# Minibinder mutations against a Lotharella t-SNARE domain protein

The target was a t-SNARE coiled-coil homology domain-containing protein from Lotharella.

Target sequence: MPGSDGRAKPKDAEEMEKAIAQAKKEIQAQGDDTIDVADQIIDTGAEINAKMAAQTEQLEAARRDNKEIKENTKAAEANVERLESCCLLSVCYSCCCCDYKPPPKVEEYKYDKQEEAKGRAKGDDAETEALRQKQQVINNAKEHLQEIRTDKNIDDDVKHDEIVDAQLDVVNAQLNVVADLAENQQKELEHQHDVIQGVNEDLKENQNTIRKLEARANAVAAQY

Starting binder sequence: MDDDDDDDDEKLEKKKKKKRKKKINKIQNIIKKLEEIEEIAEPIIKQASIRNDGDDWPPEPQLEILKKLLDTLESILDKIMI

Backbone model:
Amino acid sequence: MPGSDGRAKPKDAEEMEKAIAQAKKEIQAQGDDTIDVADQIIDTGAEINAKMAAQTEQLEAARRDNKEIKENTKAAEANVERLESCCLLSVCYSCCCCDYKPPPKVEEYKYDKQEEAKGRAKGDDAETEALRQKQQVINNAKEHLQEIRTDKNIDDDVKHDEIVDAQLDVVNAQLNVVADLAENQQKELEHQHDVIQGVNEDLKENQNTIRKLEARANAVAAQY
Amino acid sequence: MDDDDDDDDEKLEKKKKKKRKKKINKIQNIIKKLEEIEEIAEPIIKQASIRNDGDDWPPEPQLEILKKLLDTLESILDKIMI
């Protein structure tokens, strides 16, 4: 820097100092905006996780319905077999005295919803505690930022650097929570994909079995 | 005569430069972490778009907010590097 003549600040030097102070104020304002945006990401991420859990329950209800259809179809198949057997015996009445015992009636299947819910609740509790601990780190970092801002003993230049540093520490803590939320979303999406694939496979199998069973029942009915 | 003043100014300038470098490194680490989060979020957006027939589902707004956060951090970094 060339030597300044000023014992008092020249007007150009005062304008430069004012511009530097304004730039520092703008950097701190951007740091606060960054923290606010990161809080919005956390809130939106938690809302997404809640919506995905509801979607998963809808998909698992569909899987349970398909399992019930599959088991009830087995029961209907056993009943059609009984009718087919009676038709054969009707043809053979002149030949024999049969103590034919029909196949046992198959009872309807009921899915155990409580056991599935218990297993998922255990996993959710562990993830919730991990997120709570990381949220506490965010709160501690925000308290530290506030302590720096209210400390009147810190030199203004040092205070600016410490404020920006603390803002970045808050953002870093916030991103740890965002990363966990994103990982949980990824895992839930993968689980939903597996459930959807199973539902589609079970649906195709159930439709094919029902179509074949209807044809068998119609063939028996046509004999009357 | 005035040589002592030059040494003090050089020492202060080195301290300021070290603090700037520390802040720059911290911002760069945050940006790197944010980019890793975007890599996780991208498949989520893709699958959610397919399942919802292209409706604006929550993962896409989250990606927009992540991009805004990245832009803000890069702006802070540019101001500090100058």

All structures and binding effects below came from computation, not from experiment.

## Design 1: N52H

N52H was predicted to be neutral. The binder's loop residue N52 had only grazed target Q55, whereas histidine packed against it and formed a hydrogen bond. The closer contact brought no evident gain, and the starting binder remained the baseline.

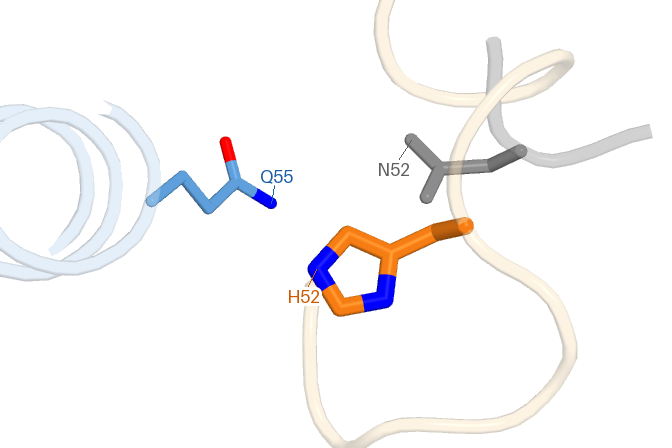
Binder mutation N52H beside target Q55, with the old side chain in gray, the new one in orange and target residues in blue. Each close-up shows one of several predicted models, with close polar atoms joined by dashes; a bond that most other predictions lack is treated as absent in the text.

## Design 2: I76W

I76W, in the binder's second helix, was predicted to be beneficial. Isoleucine had touched only target Q30. Tryptophan packed against target I27, Q30, G31 and T34 on one side and Q167, L168 and V171 on the other, and hydrogen-bonded to the backbone of target I27.

The large ring probably filled space between the target helices, helped by the absence of a side chain at G31, while its NH supplied a hydrogen-bond donor. Elsewhere, binder I40 and I80 gained packing, and binder K23, L66 and L69 lost some. This design became the baseline.

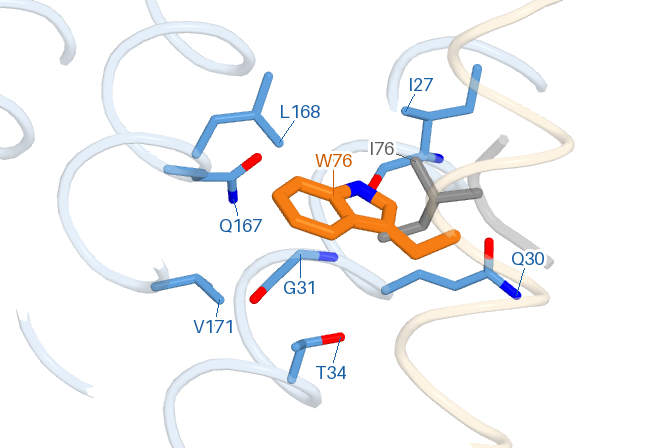
I76W among target I27, Q30, G31, T34, Q167, L168 and V171.

## Design 3: I80V

The score did not separate I80V from the baseline. Both side chains packed on target V164 from the end of the binder's second helix, so isoleucine's extra carbon seemed dispensable. I80 was retained.

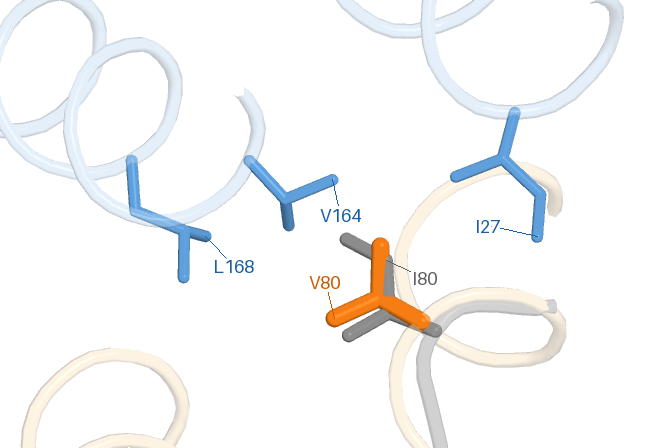
I80V with target I27, V164 and L168.

## Design 4: P58E

P58E was predicted to be harmless. The binder's loop proline had rested against target I48, while glutamate found no lasting partner. That packing apparently mattered little in this baseline, which stayed unchanged.

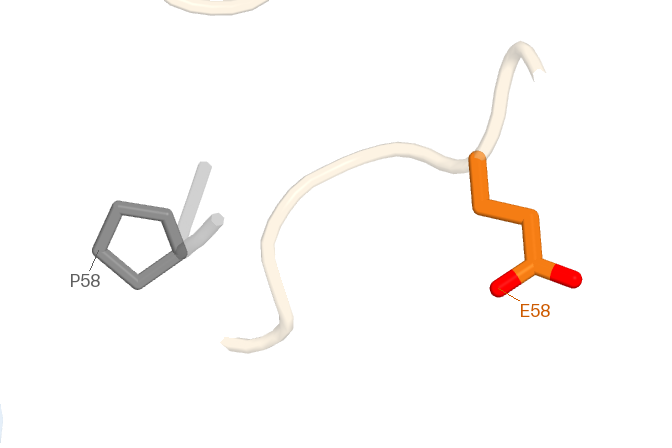
P58E, with the old binder overlaid on the new pose and no target residue near enough to draw.

## Design 5: S75Q

A neutral effect was predicted for S75Q, in the binder's second helix. Glutamine hydrogen-bonded to target Q30 just as serine had, so the longer side chain added no new interaction. It was not adopted.

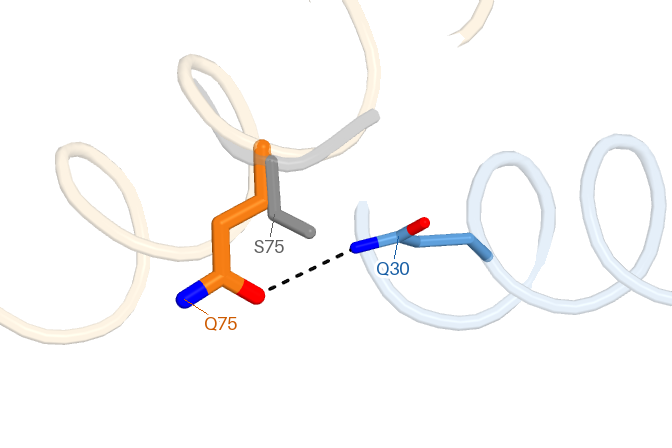
S75Q beside target Q30.

## Design 6: N52Q

N52Q was predicted neither to stabilize nor to destabilize the complex. In the current baseline, binder N52 had no persistent target contact, and glutamine made none either. Added packing elsewhere, of binder I44 on target A182 and binder L66 on target I41, made no evident difference. N52 stayed.

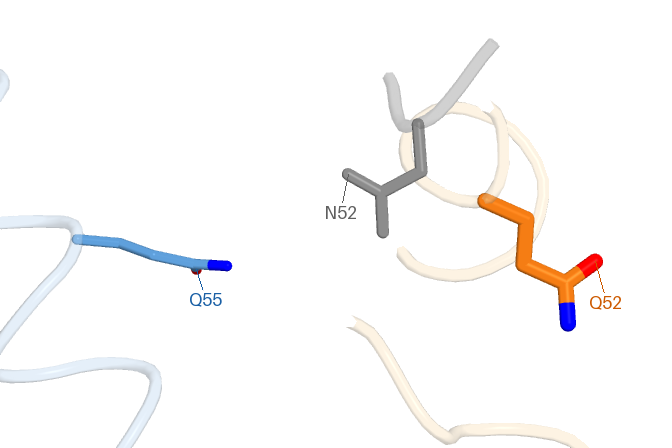
N52Q near target Q55.

## Design 7: W76M

W76M was inferior to the baseline by the score. Methionine still touched target Q30, G31 and L168, but lost the backbone hydrogen bond and the packing on target I27, T34, Q167 and V171. Binder I40, K79 and I80 also lost contacts, while binder K23, L66 and T72 gained some.

Hydrophobicity alone seemed insufficient here, since a flexible thioether offers neither the breadth nor the donor of an indole ring. W76 was kept.

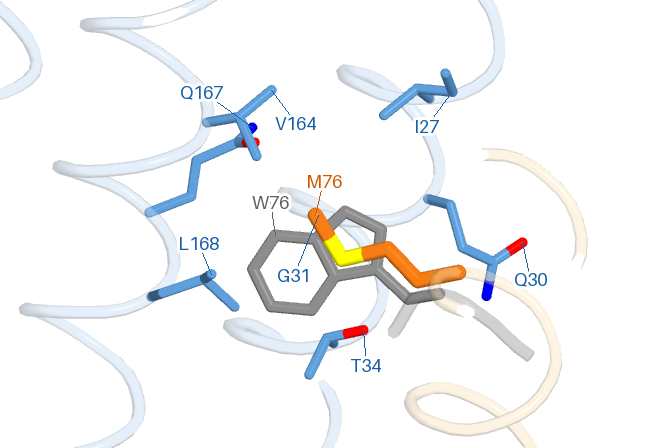
W76M among target I27, Q30, G31, T34, V164, Q167 and L168.

## Design 8: S75T

S75T was predicted to be harmless. Binder S75 had hydrogen-bonded to target Q30, which threonine only brushed. The unchanged outcome suggested that this bond contributed little, perhaps because water competes for such polar groups. Serine remained in the baseline.

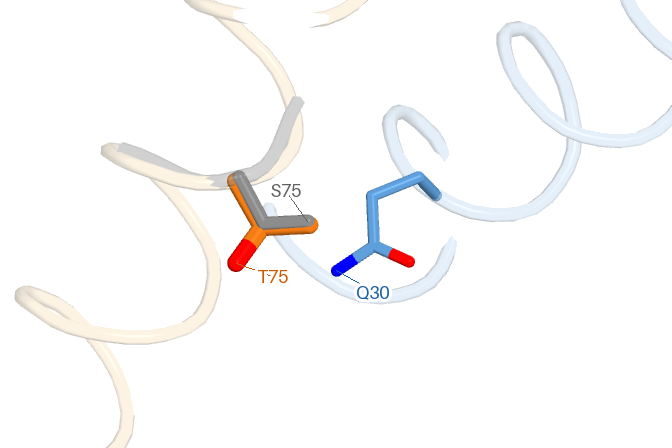
S75T next to target Q30.

## Design 9: K33M

K33M, in the binder's first helix, was level with the baseline by the score. Lysine had packed on target L175 and hydrogen-bonded to target N176. Methionine packed on both, and binder N29 picked up a hydrogen bond to target N172. These changes may have offset one another, and the mutation was not carried forward.

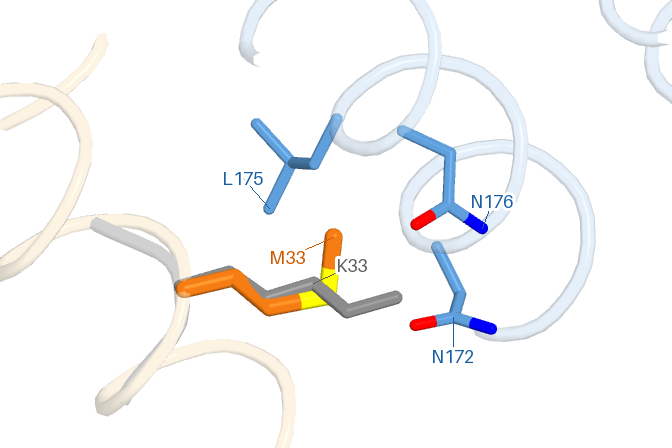
K33M with target N172, L175 and N176.

## Design 10: K68F

K68F was predicted to be neutral. From the binder's second helix, the aromatic ring packed on target V37, as lysine had, and reached nothing new. Binder I44 lost contact with target Q185, and binder K79 with target I27. The baseline kept K68.

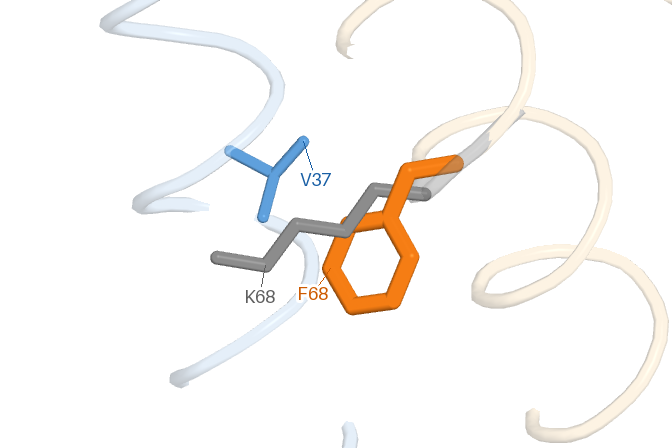
K68F against target V37.

## Design 11: Q62M

Q62M was predicted to stabilize the complex. Glutamine, early in the binder's second helix, had packed only on target I48 in the baseline. Methionine kept that contact and also reached target I41 and A182, bridging the target helices. A flexible nonpolar chain probably suited this hydrophobic patch better than an amide, which is costly to strip of water.

Binder P58 gained packing on target M52 and binder L66 on target I41, while binder K79 left target I27. The baseline now carried I76W+Q62M.

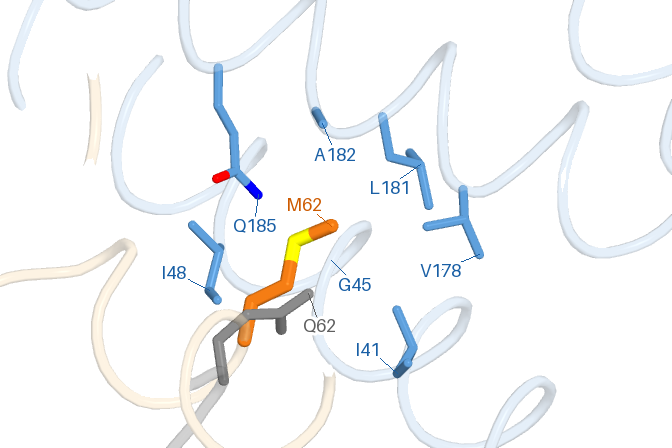
Q62M among target I41, G45, I48, V178, L181, A182 and Q185.

## Design 12: L69F

The prediction for L69F was neutral. Leucine, midway along the binder's second helix, had packed on target V37, A38 and I41, and phenylalanine added target T34 and L175. Binder T72 gained target D33, but binder M62 lost target A182 and binder L73 lost target V171. The ring may have won its contacts at its neighbors' expense. L69 was retained.

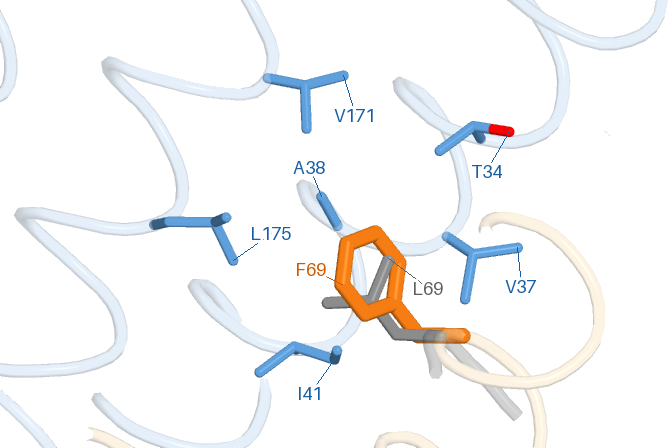
L69F among target T34, V37, A38, I41, V171 and L175.

## Design 13: L77F

L77F was predicted to be harmless. Both side chains, late in the binder's second helix, only skimmed target L168, so the added bulk apparently had little to pack against. Binder K33 gained some packing, and binder L69 and L73 lost some. The baseline did not change.

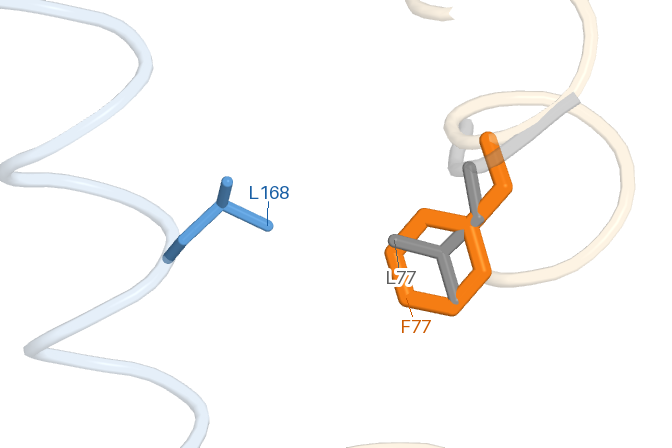
L77F near target L168.

## Design 14: L69P

L69P was predicted to be deleterious. Proline still touched target V37 and I41 but no longer reached A38. Binder P58, M62 and K68 lost packing on target M52, I41 and V37, respectively, although binder W57 gained target Q192.

Proline lacks the backbone NH that a helix needs, so it may have distorted the binder's second helix, a problem that leucine and phenylalanine would not pose. The mutation was discarded.

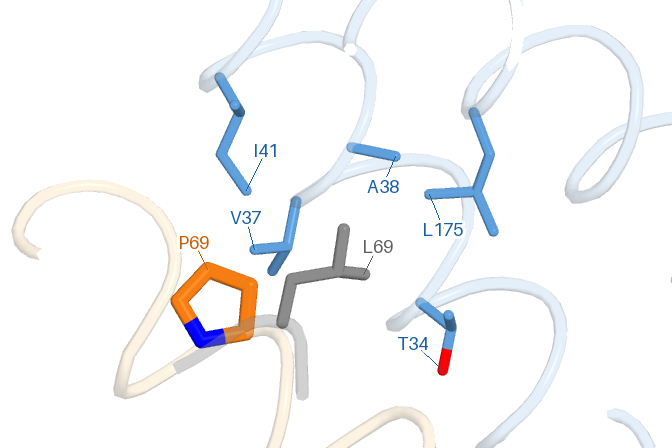
L69P with target T34, V37, A38, I41 and L175.

## Design 15: W76R

W76R was predicted to be severely harmful. Binder W76 had spanned the target helices from I27 to V171, but with arginine the complex could not be modelled reliably, leaving no contacts to compare. A plausible cause was the cost of placing a charge in a largely nonpolar site, added to the loss of the ring. W76 stayed in the baseline.

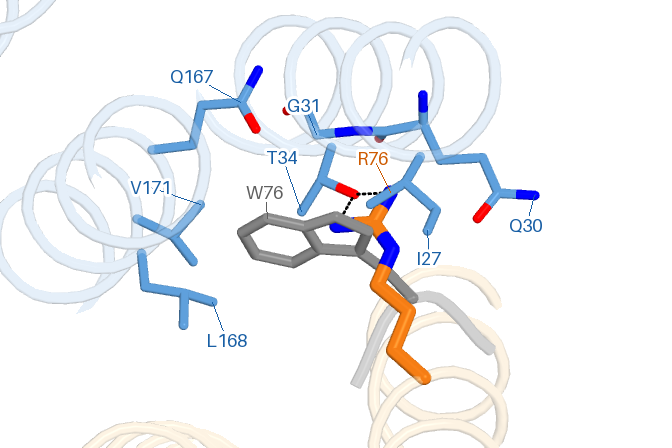
W76R with target I27, Q30, G31, T34, Q167, L168 and V171.

## Design 16: D55L

D55L was superior by the score. The binder's loop aspartate had made no stable target contact, whereas leucine packed on target Q55 and L59. Binder R51 also gained a hydrogen bond to target Q192, and binder D56 a backbone hydrogen bond to target Q55.

The nonpolar side chain probably gave the loop a foothold that helped these bonds form. The baseline became I76W+Q62M+D55L.

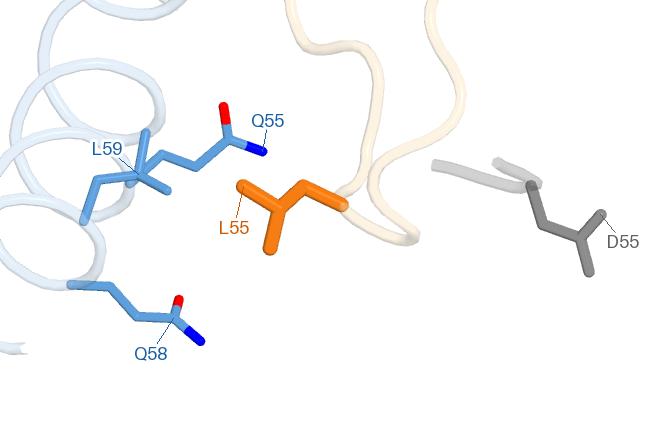
D55L with target Q55, Q58 and L59, the old binder overlaid on the new pose.

## Design 17: T72Q

T72Q was predicted to be neutral. Threonine, in the binder's second helix, had packed on target T34, while glutamine only grazed target D33, T34 and V37. Binder I30 lost target V171, and binder W76 lost target T34. The contacts did not explain why these losses had no evident cost. T72 was kept.

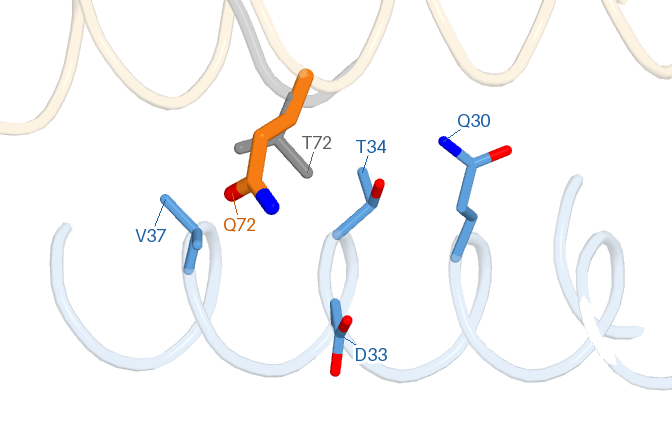
T72Q near target Q30, D33, T34 and V37.

## Design 18: T72I

By the score, T72I matched the baseline. Isoleucine packed on target T34 like the similarly branched threonine, and binder L69 lost target A38. Greater hydrophobicity seemed to offer nothing without a new partner, and the mutation was not adopted.

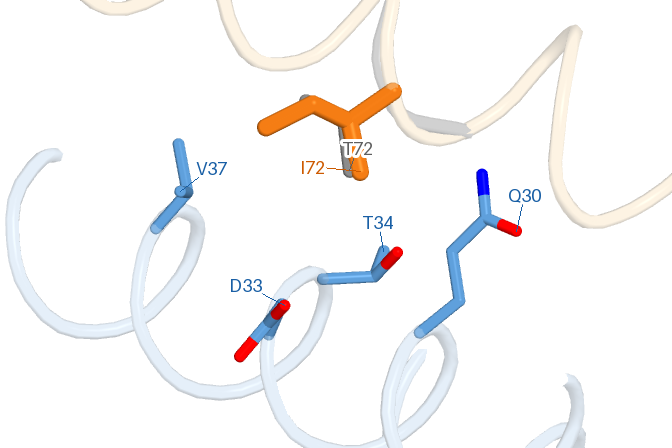
T72I near target Q30, D33, T34 and V37.

## Final design

The best design was I76W+Q62M+D55L. It was far superior to the starting binder by the score, and its interface was predicted with confidence.

Final binder sequence: MDDDDDDDDEKLEKKKKKKRKKKINKIQNIIKKLEEIEEIAEPIIKQASIRNDGLDWPPEPMLEILKKLLDTLESWLDKIMI

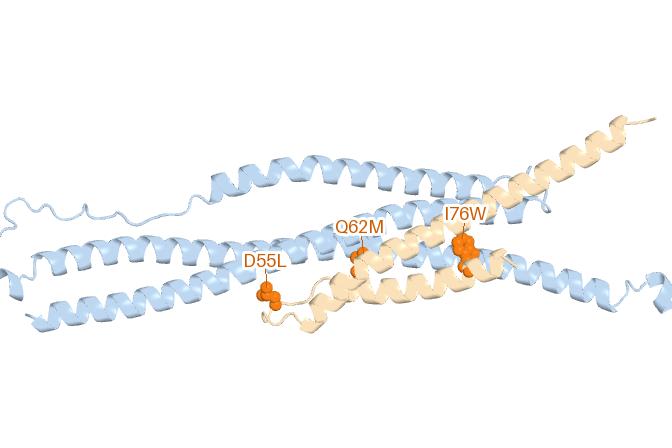
The whole final complex, with the target in pale blue, the binder in pale orange and the mutated side chains as orange spheres.

## What the predictions favored

The predictions favored nonpolar side chains that reached additional target surface at three binder positions. Position 76 did best with tryptophan, spanning target I27 to T34 and Q167 to V171 while hydrogen-bonding to the backbone. Position 62 favored methionine, linking target I41 and I48 with A182. Loop position 55 favored leucine against target Q55 and L59.

Much of the remaining modelled interface was also hydrophobic. Binder I27, I30, L34, I37, I40 and I44 lined the target helix from L168 to L189, and binder K26 formed salt bridges with target D165 and D169, though none of these was mutated. Along the second helix, binder I65, L66, L69 and L73 covered target T34 to I41, with leucine or phenylalanine acceptable at 69.

The predictions argued against arginine at binder position 76 most strongly, and also against methionine there and proline at 69. The mutations tried at binder positions 33, 52, 58, 68, 72, 75, 77 and 80 were tolerated without gain, so an extra hydrogen bond or a greasier side chain was not in itself enough to improve predicted binding.